The target is a bacterial nucleotidyltransferase family protein.

Target sequence: MLRALSAAGADFLLVGAYAMAAHGVPRATGDLDIWVRPARDNAARVLRALATFGAPLGDLTAADLATPGTVFQLGLAPRRIDILTAIDGVTFETAWRRRVRGHLDDVNVPVIGRTELLRNKRVLGRPKDLVDIGLLARRPARKKRPPRRPRSRR

Starting minibinder sequence: MNFFIKVLKNGKPVKIISIFDATEEQLEYEIEELLSDGYEYIEVYYDENGKYDYPYPEYKKYERR

In silico complex, binder last:
Amino acid sequence: MLRALSAAGADFLLVGAYAMAAHGVPRATGDLDIWVRPARDNAARVLRALATFGAPLGDLTAADLATPGTVFQLGLAPRRIDILTAIDGVTFETAWRRRVRGHLDDVNVPVIGRTELLRNKRVLGRPKDLVDIGLLARRPARKKRPPRRPRSRR
Amino acid sequence: MNFFIKVLKNGKPVKIISIFDATEEQLEYEIEELLSDGYEYIEVYYDENGKYDYPYPEYKKYERR
């Protein structure tokens, strides 16, 4: 999925459990949470990526993915892919400007920044989010690291 | 079988779920989880146009009791 989104030129951010792991708080990672820019041009790119991935789309439209607040889920537990168009407390543009680089399955991917992740969890305020806030607050801000590119190896 | 689920709030879709290579038993489990999470209106579809063998939008509707 992530390779397909990148190949389509879609603007997206990893959030949720993979973002927690990217900030040094490991999680059991069954689900992949992807936040896409809710804009018509980006929604069309996301749809192309979903089609290239081979996802059954039914009557999913670019308008659905351009409307903040709609969630598209692909697959069943324990492994799901969630396409989000909004999260609470943070705009996409703010999170985009402050994005960090992460790695997942040997792919470089943009990840929501630590500040924005904390803000989202504070607004949500569920018991699990309060635990996550505590864990993130006890981790120092992740130092900027050079990108790792597994080229010419393996 | 492939299924699509639309979860509605106030007549508007808030969640669209694509399930592929699933059994009806797996679908029923997902629907029960959605109902237990407090969702009230759930439409279930499967798309039979070209990629599916069944007419679209043939589906079951589930409502919170």

All structures and outcomes described here are computed predictions, and none has been measured in an experiment.

## Mutant 1

The binder receives p.Lys6His + p.Ser18Leu. Lys6, on strand 1, forms a salt bridge with target Asp59. Ser18, on strand 2, touches target Phe72, hydrogen-bonds to the backbone of Pro56, and pairs its own backbone with Gln73 and Gly75.

The mutant is predicted to bind worse than the starting design, which remains the running best. No reliable complex emerges, so crowding by leucine and loss of the charge pair are only possible explanations.

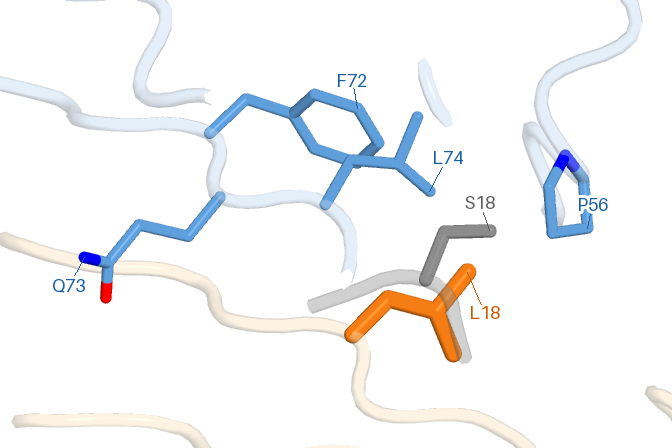
Binder p.Ser18Leu (old side chain gray, new orange) with target Pro56, Phe72, Gln73 and Leu74 (blue). Throughout, dashed lines are the polar contacts of just the one model drawn; some don't hold up in repeat predictions, and the text doesn't count them.

## Mutant 2

In p.Phe4Glu + p.Glu30Pro, the original Phe4 on strand 1 rests against target Leu57 and Gly58. Binder Glu30, in helix 1, touches target Leu76 and forms a salt bridge with Arg80.

The modelled interaction gets weaker, and the binder's position becomes uncertain. Glutamate may suit the nonpolar patch poorly, and proline may disrupt the helix.

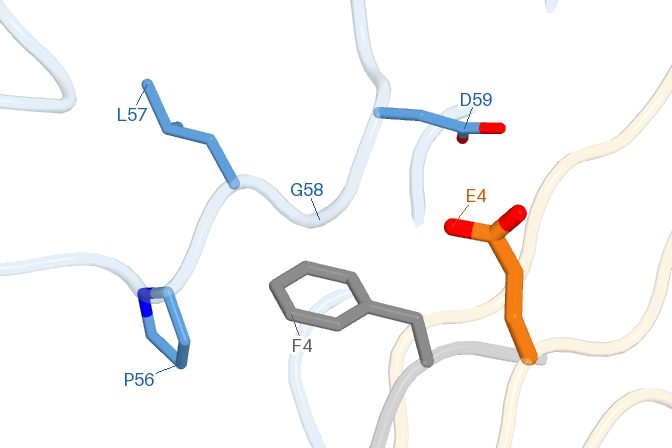
Binder p.Phe4Glu beside target Pro56, Leu57, Gly58 and Asp59.

## Mutant 3

The pair p.Ser18Pro + p.Phe20Leu replaces the serine paired with target Gln73 and Gly75, and a loop phenylalanine lying against target Pro56 and Leu74.

The combination is predicted to impair binding and yields no dependable pose. Proline lacks a backbone amide hydrogen, so it probably interrupts the strand pairing.

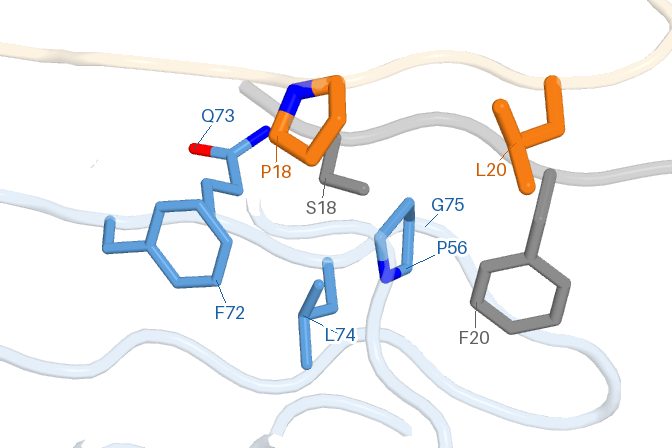
Binder p.Ser18Pro + p.Phe20Leu with target Pro56 and Phe72 through Gly75.

## Mutant 4

The substitutions p.Val14Ala + p.Tyr52Ala shorten two side chains. Val14, on strand 2, shares a backbone hydrogen bond with target Val71, while loop residue Tyr52 touches target Pro56.

Predicted binding is about the same, and the starting design is kept. Ala14 retains the backbone bond, which plausibly needs no particular side chain. Binder Ala52 only grazes target Gly58, and binder Lys15 gains contact with target Val71.

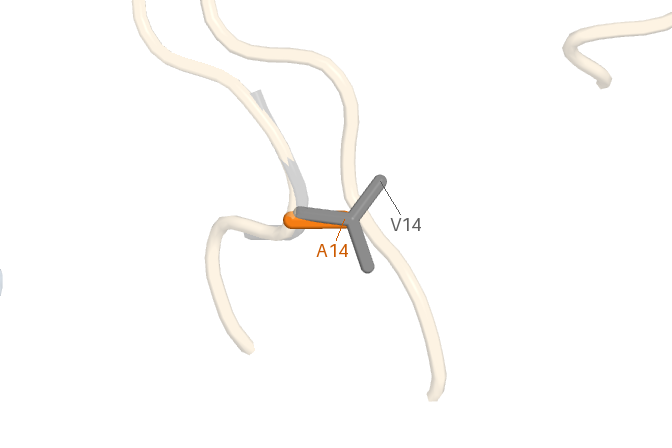
Binder p.Val14Ala, with no target residue close enough to draw.

## Mutant 5

Isoleucine enters three sites in p.Phe4Ile + p.Ser18Ile + p.Phe20Ile. The original residues together contact target Pro56 through Gly58 and Phe72 through Gly75.

The modelled interface deteriorates, leaving no trustworthy contacts to inspect. Branched isoleucine may be too bulky at binder position 18 and a poor substitute for the flat rings at 4 and 20.

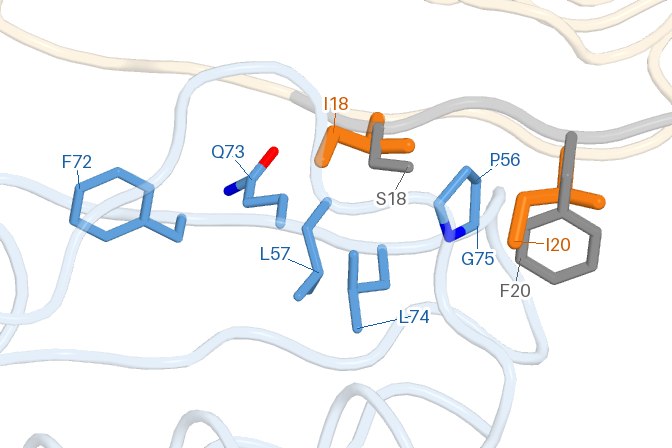
Binder p.Ser18Ile + p.Phe20Ile with target Pro56, Leu57 and Phe72 through Gly75.

## Mutant 6

This mutant carries p.Phe4Gly + p.Glu30Tyr + p.Glu33Ile. Phe4 contacts target Leu57 and Gly58. In the binder's helix 1, Glu30 contacts target Leu76 and Arg80, whereas Glu33 has no lasting partner on the target.

The set is expected to hurt binding, and the binder cannot be placed with confidence. Glycine removes the ring and tends to destabilize strands, making it a plausible but unisolated cause.

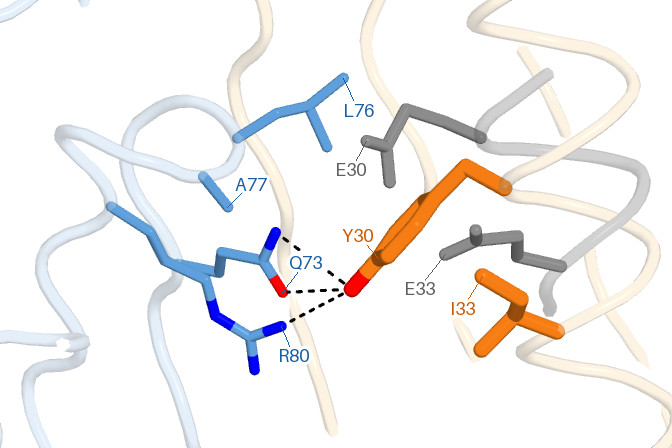
Binder p.Glu30Tyr + p.Glu33Ile with target Gln73, Leu76, Ala77 and Arg80.

## Mutant 7

The pair p.Lys6Arg + p.Ile16Glu alters the salt-bridge partner of target Asp59 and a central residue of strand 2. Binder Ile16 lies against target Asp64 and Phe72, with backbone bonds to Val71 and Gln73.

This mutant is predicted to bind worse and has no well-defined pose. Arginine preserves the positive charge, so the likelier problem is glutamate, which would bring a negative charge near target Asp64 and the Phe72 ring.

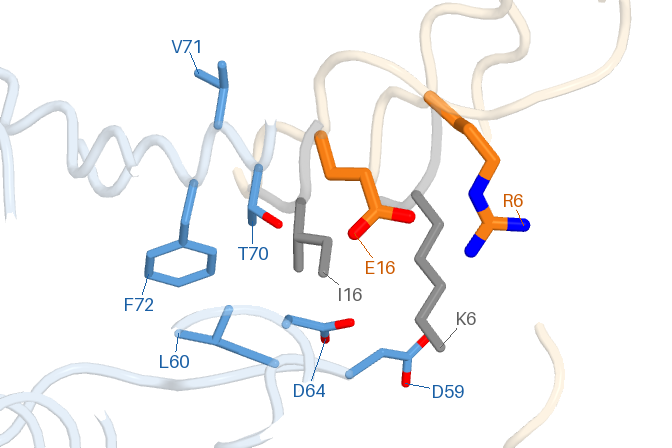
Binder p.Lys6Arg + p.Ile16Glu with target residues including Asp59, Asp64 and Phe72.

## Mutant 8

Both substitutions in p.Ile16Trp + p.Ser18Ala fall on strand 2. The isoleucine touches target Asp64 and Phe72, and the serine touches target Phe72 and hydrogen-bonds to the Pro56 backbone.

The modelled interaction gets much stronger, and this mutant becomes the running best. Trp16 keeps the isoleucine's contacts, reaches target Leu60 and Thr70, and hydrogen-bonds to Asp59. Binder Ala18 rests on target Pro56, and the backbone pairing survives at both sites. Binder Lys15 now touches target Val71 but also approaches the like-charged Arg80. Tryptophan's broad ring and NH donor probably suit this partly nonpolar, partly acidic surface, although its contribution cannot be separated from alanine's.

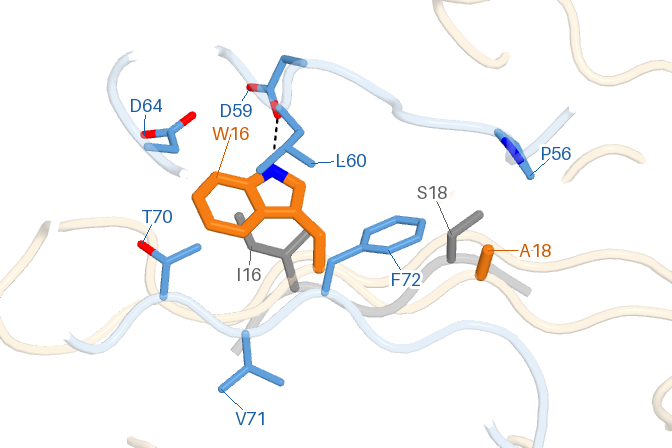
Binder p.Ile16Trp + p.Ser18Ala with target residues including Pro56, Asp59, Leu60 and Phe72.

## Mutant 9

The new running best receives p.Leu8Phe + p.Val14Arg + p.Ile19Leu. Leu8, on strand 1, has no persistent target contact. On strand 2, Val14 pairs with the backbone of target Val71, and Ile19 touches target Leu76.

The combination is predicted to improve binding, and all three substitutions join the running best. Contacts at these sites are unchanged and do not explain the gain. The effect may be indirect, since binder Tyr56 now meets target Gly58 and binder Lys15 no longer sits near target Arg80.

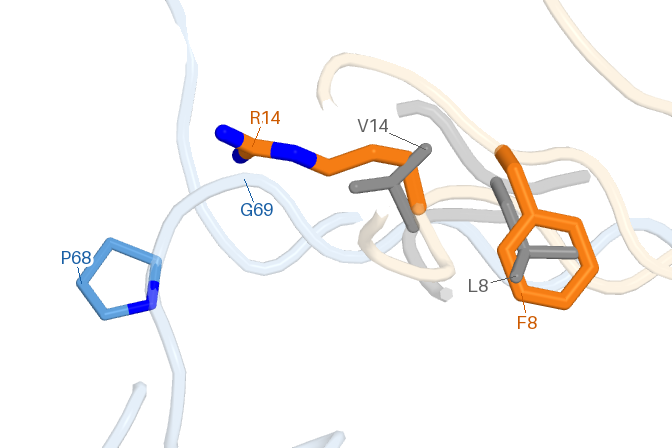
Binder p.Leu8Phe + p.Val14Arg with target Pro68 and Gly69.

## Mutant 10

Of the residues replaced in p.Phe4Met + p.Asn49Asp + p.Asp53Tyr, only Phe4 steadily contacts the target, at Pro56, Leu57 and Gly58. The other two are loop residues.

The modelled interface deteriorates sharply relative to the running best. Met4 only brushes its patch, and binder Tyr54 and Tyr56 lose their packing on the target's Gly58–Asp59 segment. Both the missing ring and a disturbed binder loop could contribute.

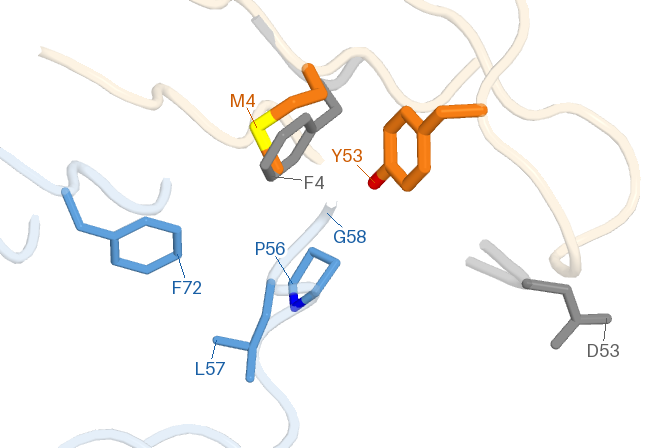
Binder p.Phe4Met + p.Asp53Tyr with target Pro56, Leu57, Gly58 and Phe72.

## Mutant 11

Next comes p.Lys15Phe + p.Ala18Ile + p.Glu30Asn. The original side chains touch target Val71, Pro56 and Leu76, respectively.

The mutant is predicted to bind far worse. Phe15 still touches target Val71, while Asn30 loses steady contact. Ile18 keeps its backbone bonds and adds target Phe72 and Leu74. These extra contacts may reflect crowding, consistent with the earlier leucine and isoleucine variants at this position, but the other substitutions could also matter.

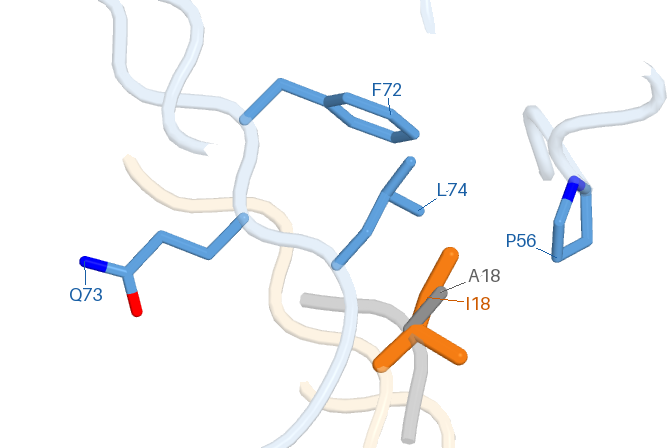
Binder p.Ala18Ile with target Pro56, Phe72, Gln73 and Leu74.

## Mutant 12

The pair p.Ile17Val + p.Asp53Tyr trims a strand 2 residue touching target Gln73 and replaces a loop aspartate with no stable target contact.

The modelled interaction becomes much weaker. Val17 still meets target Gln73 and Tyr53 finds no partner, but binder Tyr56 loses its packing on target Gly58. With so little altered at position 17, an indirect effect through the loop seems more likely.

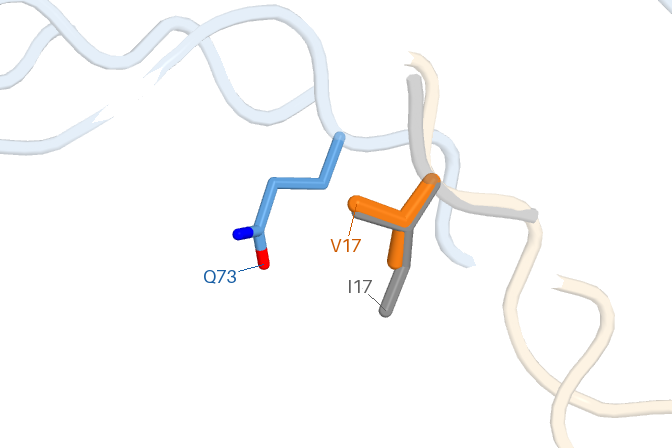
Binder p.Ile17Val beside target Gln73.

## Mutant 13

In p.Glu24Leu + p.Asp53Tyr, neither the helix 1 glutamate nor the loop aspartate makes a sustained contact with the target.

The pair is predicted to impair binding severely. The new residues also stay off the target, yet binder Tyr52 and Tyr54 lose their contacts with target Pro56, Gly58 and Asp59. A new hydrogen bond from binder Lys15 to target Gln73 does not compensate. Mutants 10, 12 and 13 share p.Asp53Tyr, suggesting that aspartate helps shape this loop, although the substitution never appears alone.

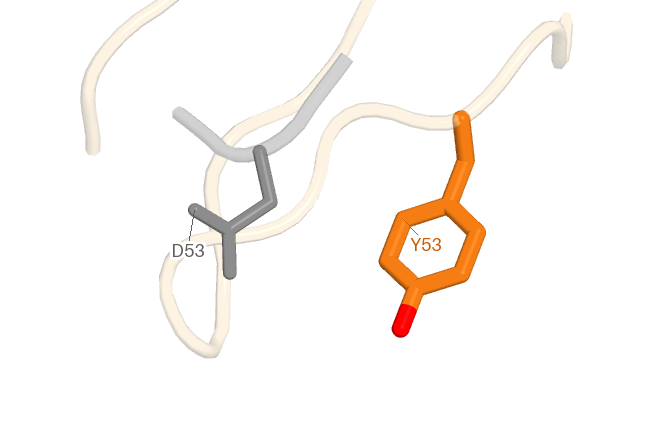
Binder p.Asp53Tyr, with the old binder overlaid on the new pose and no target residue near enough to draw.

## Mutant 14

The substitutions are p.Phe20Val + p.Glu30Ser + p.Gly50Leu. Phe20 covers target Pro56, Leu74 and Gly75, binder Glu30 touches target Leu76, and the loop glycine has no regular target contact.

Together they are expected to hurt binding. Val20 reaches only target Pro56, and Ser30 scarcely meets target Leu76. Leu50 gains contact with target Pro56, while binder Tyr52 and Tyr56 lose their packing. The added leucine apparently cannot make up for the lost aromatic contacts.

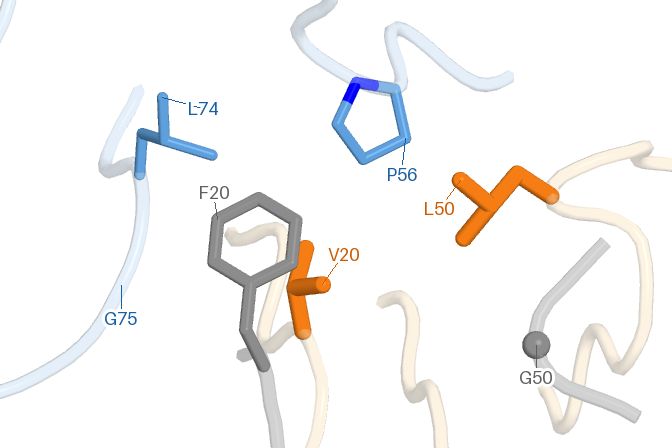
Binder p.Phe20Val + p.Gly50Leu with target Pro56, Leu74 and Gly75.

## Mutant 15

This mutant combines p.Phe4Met + p.Gln26Asp + p.Arg64Asp. Phe4 lies across target Pro56 through Gly58, Gln26 in binder helix 1 touches target Leu76, and binder loop residue Arg64 has no steady target partner.

The modelled interaction weakens. Asp26 keeps its contact, but Met4 again only skims the target. Binder Tyr54 loses packing on target Asp59, as does Tyr56 on target Gly58. Flexible methionine probably fills this site less well than a rigid ring, though the added negative charge may contribute.

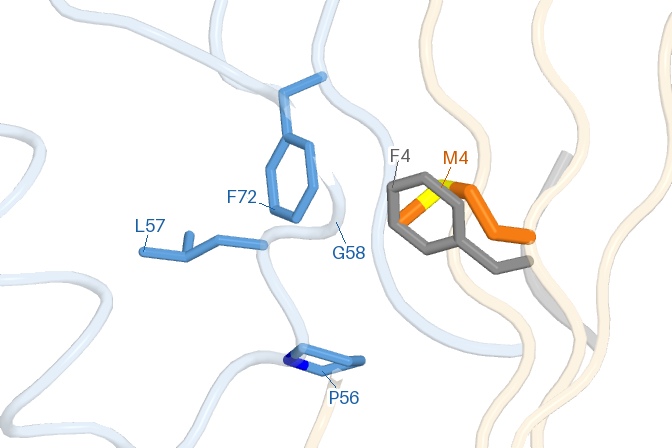
Binder p.Phe4Met with target Pro56, Leu57, Gly58 and Phe72.

## Mutant 16

The pair p.Val7Gly + p.Glu63Ile changes residues on strands 1 and 4, neither in regular contact with the target.

Predicted binding is essentially unchanged, and the running best stands. Neither new residue engages the target. Binder Glu30 gains a hydrogen bond to target Gln73, while binder Tyr54 and Tyr56 lose the same packing as in mutant 15. Those losses therefore need not always lower predicted binding.

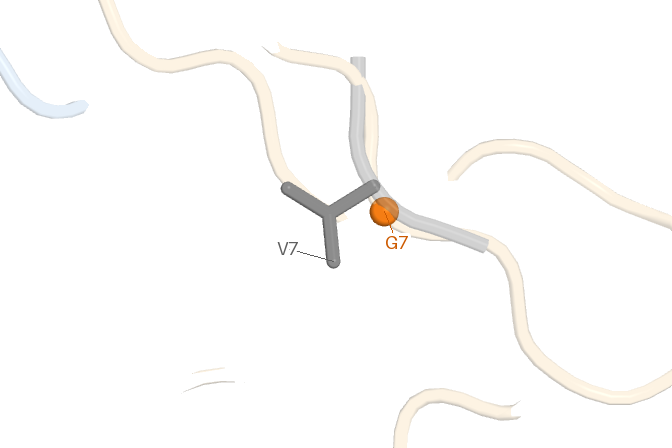
Binder p.Val7Gly, with no target residue within drawing range.

## Mutant 17

Three aromatic residues change in p.Trp16Phe + p.Phe20Met + p.Tyr54Lys. The tryptophan hydrogen-bonds to target Asp59 and covers Leu60, Asp64, Thr70 and Phe72. The phenylalanine touches target Pro56, Leu74 and Gly75, and the loop tyrosine touches target Gly58 and Asp59.

The mutant is predicted to bind worse. Phe16 preserves the packing and backbone bonds but has no side-chain donor for target Asp59. Met20 misses target Gly75, Lys54 disengages, and binder Tyr56 loses its packing. Any of these losses could contribute.

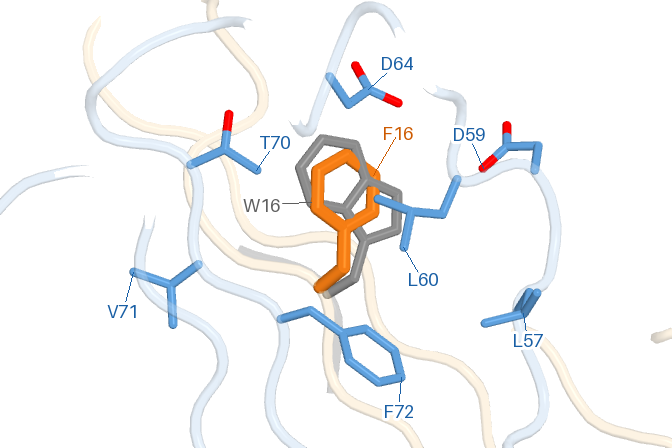
Binder p.Trp16Phe with target residues including Asp59, Leu60, Asp64, Thr70 and Phe72.

## Mutant 18

In p.Ile17Thr + p.Glu30Tyr, the original isoleucine touches target Gln73 and the glutamate touches target Leu76.

The modelled interaction is about as strong as before, and neither substitution is kept. Thr17 maintains its contact, Tyr30 trades target Leu76 for a hydrogen bond to Gln73, and binder Leu19 gains contact with target Gly75. Both positions appear to tolerate some variation, perhaps because the target glutamine accepts polar neighbors.

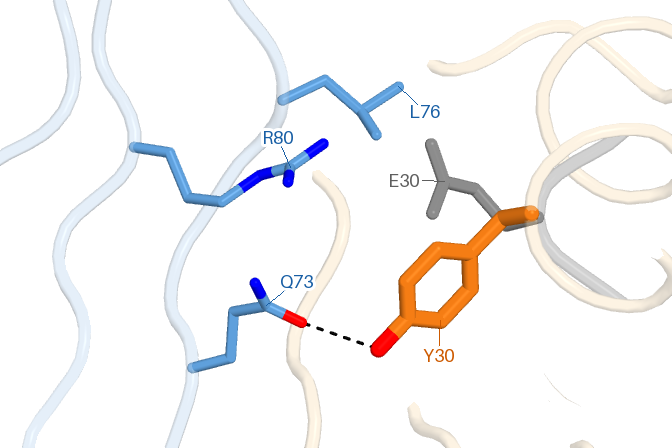
Binder p.Glu30Tyr with target Gln73, Leu76 and Arg80.

## Overall best design

Mutant 9 is the overall best, carrying p.Leu8Phe + p.Val14Arg + p.Ile16Trp + p.Ser18Ala + p.Ile19Leu. It is predicted to bind far better than the starting design, with moderate confidence in the modelled interface.

Final sequence: MNFFIKVFKNGKPRKWIALFDATEEQLEYEIEELLSDGYEYIEVYYDENGKYDYPYPEYKKYERR

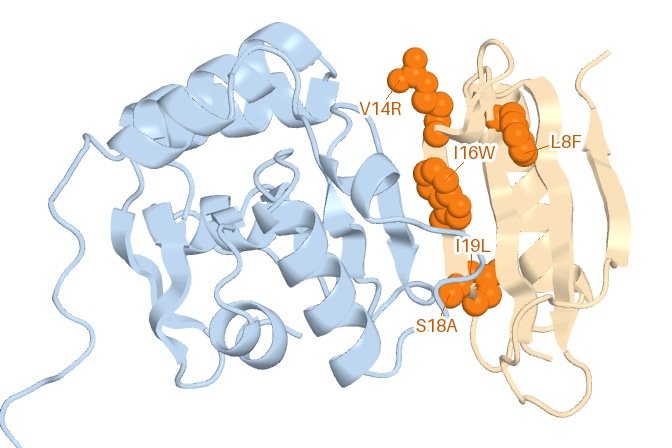
The final complex, with the target pale blue, the binder pale orange and side chains that differ from the start as orange spheres.

The predictions favor a binder strand that pairs with the backbone of target Val71, Gln73 and Gly75 through binder positions 14, 16 and 18. Side-chain preferences are inferred, because every mutant combines substitutions. Position 16 favors tryptophan, which covers the target surface around Leu60 and Phe72 while donating a hydrogen bond to Asp59. Binder position 18 favors a small residue such as alanine, whereas 14 and 17 appear more permissive.

Around this strand, the favored design keeps phenylalanines at 4 and 20 near target Pro56, lysine at 6 opposite target Asp59, and an aliphatic residue at 19 against target Leu76. It also keeps binder Asp53, which may position the loop tyrosines over target Pro56, Gly58 and Asp59. The predictions argue against a negative charge at binder position 16, bulk or proline at 18, nonaromatic residues at 4 and 20, proline at helical position 30, and tyrosine at 53.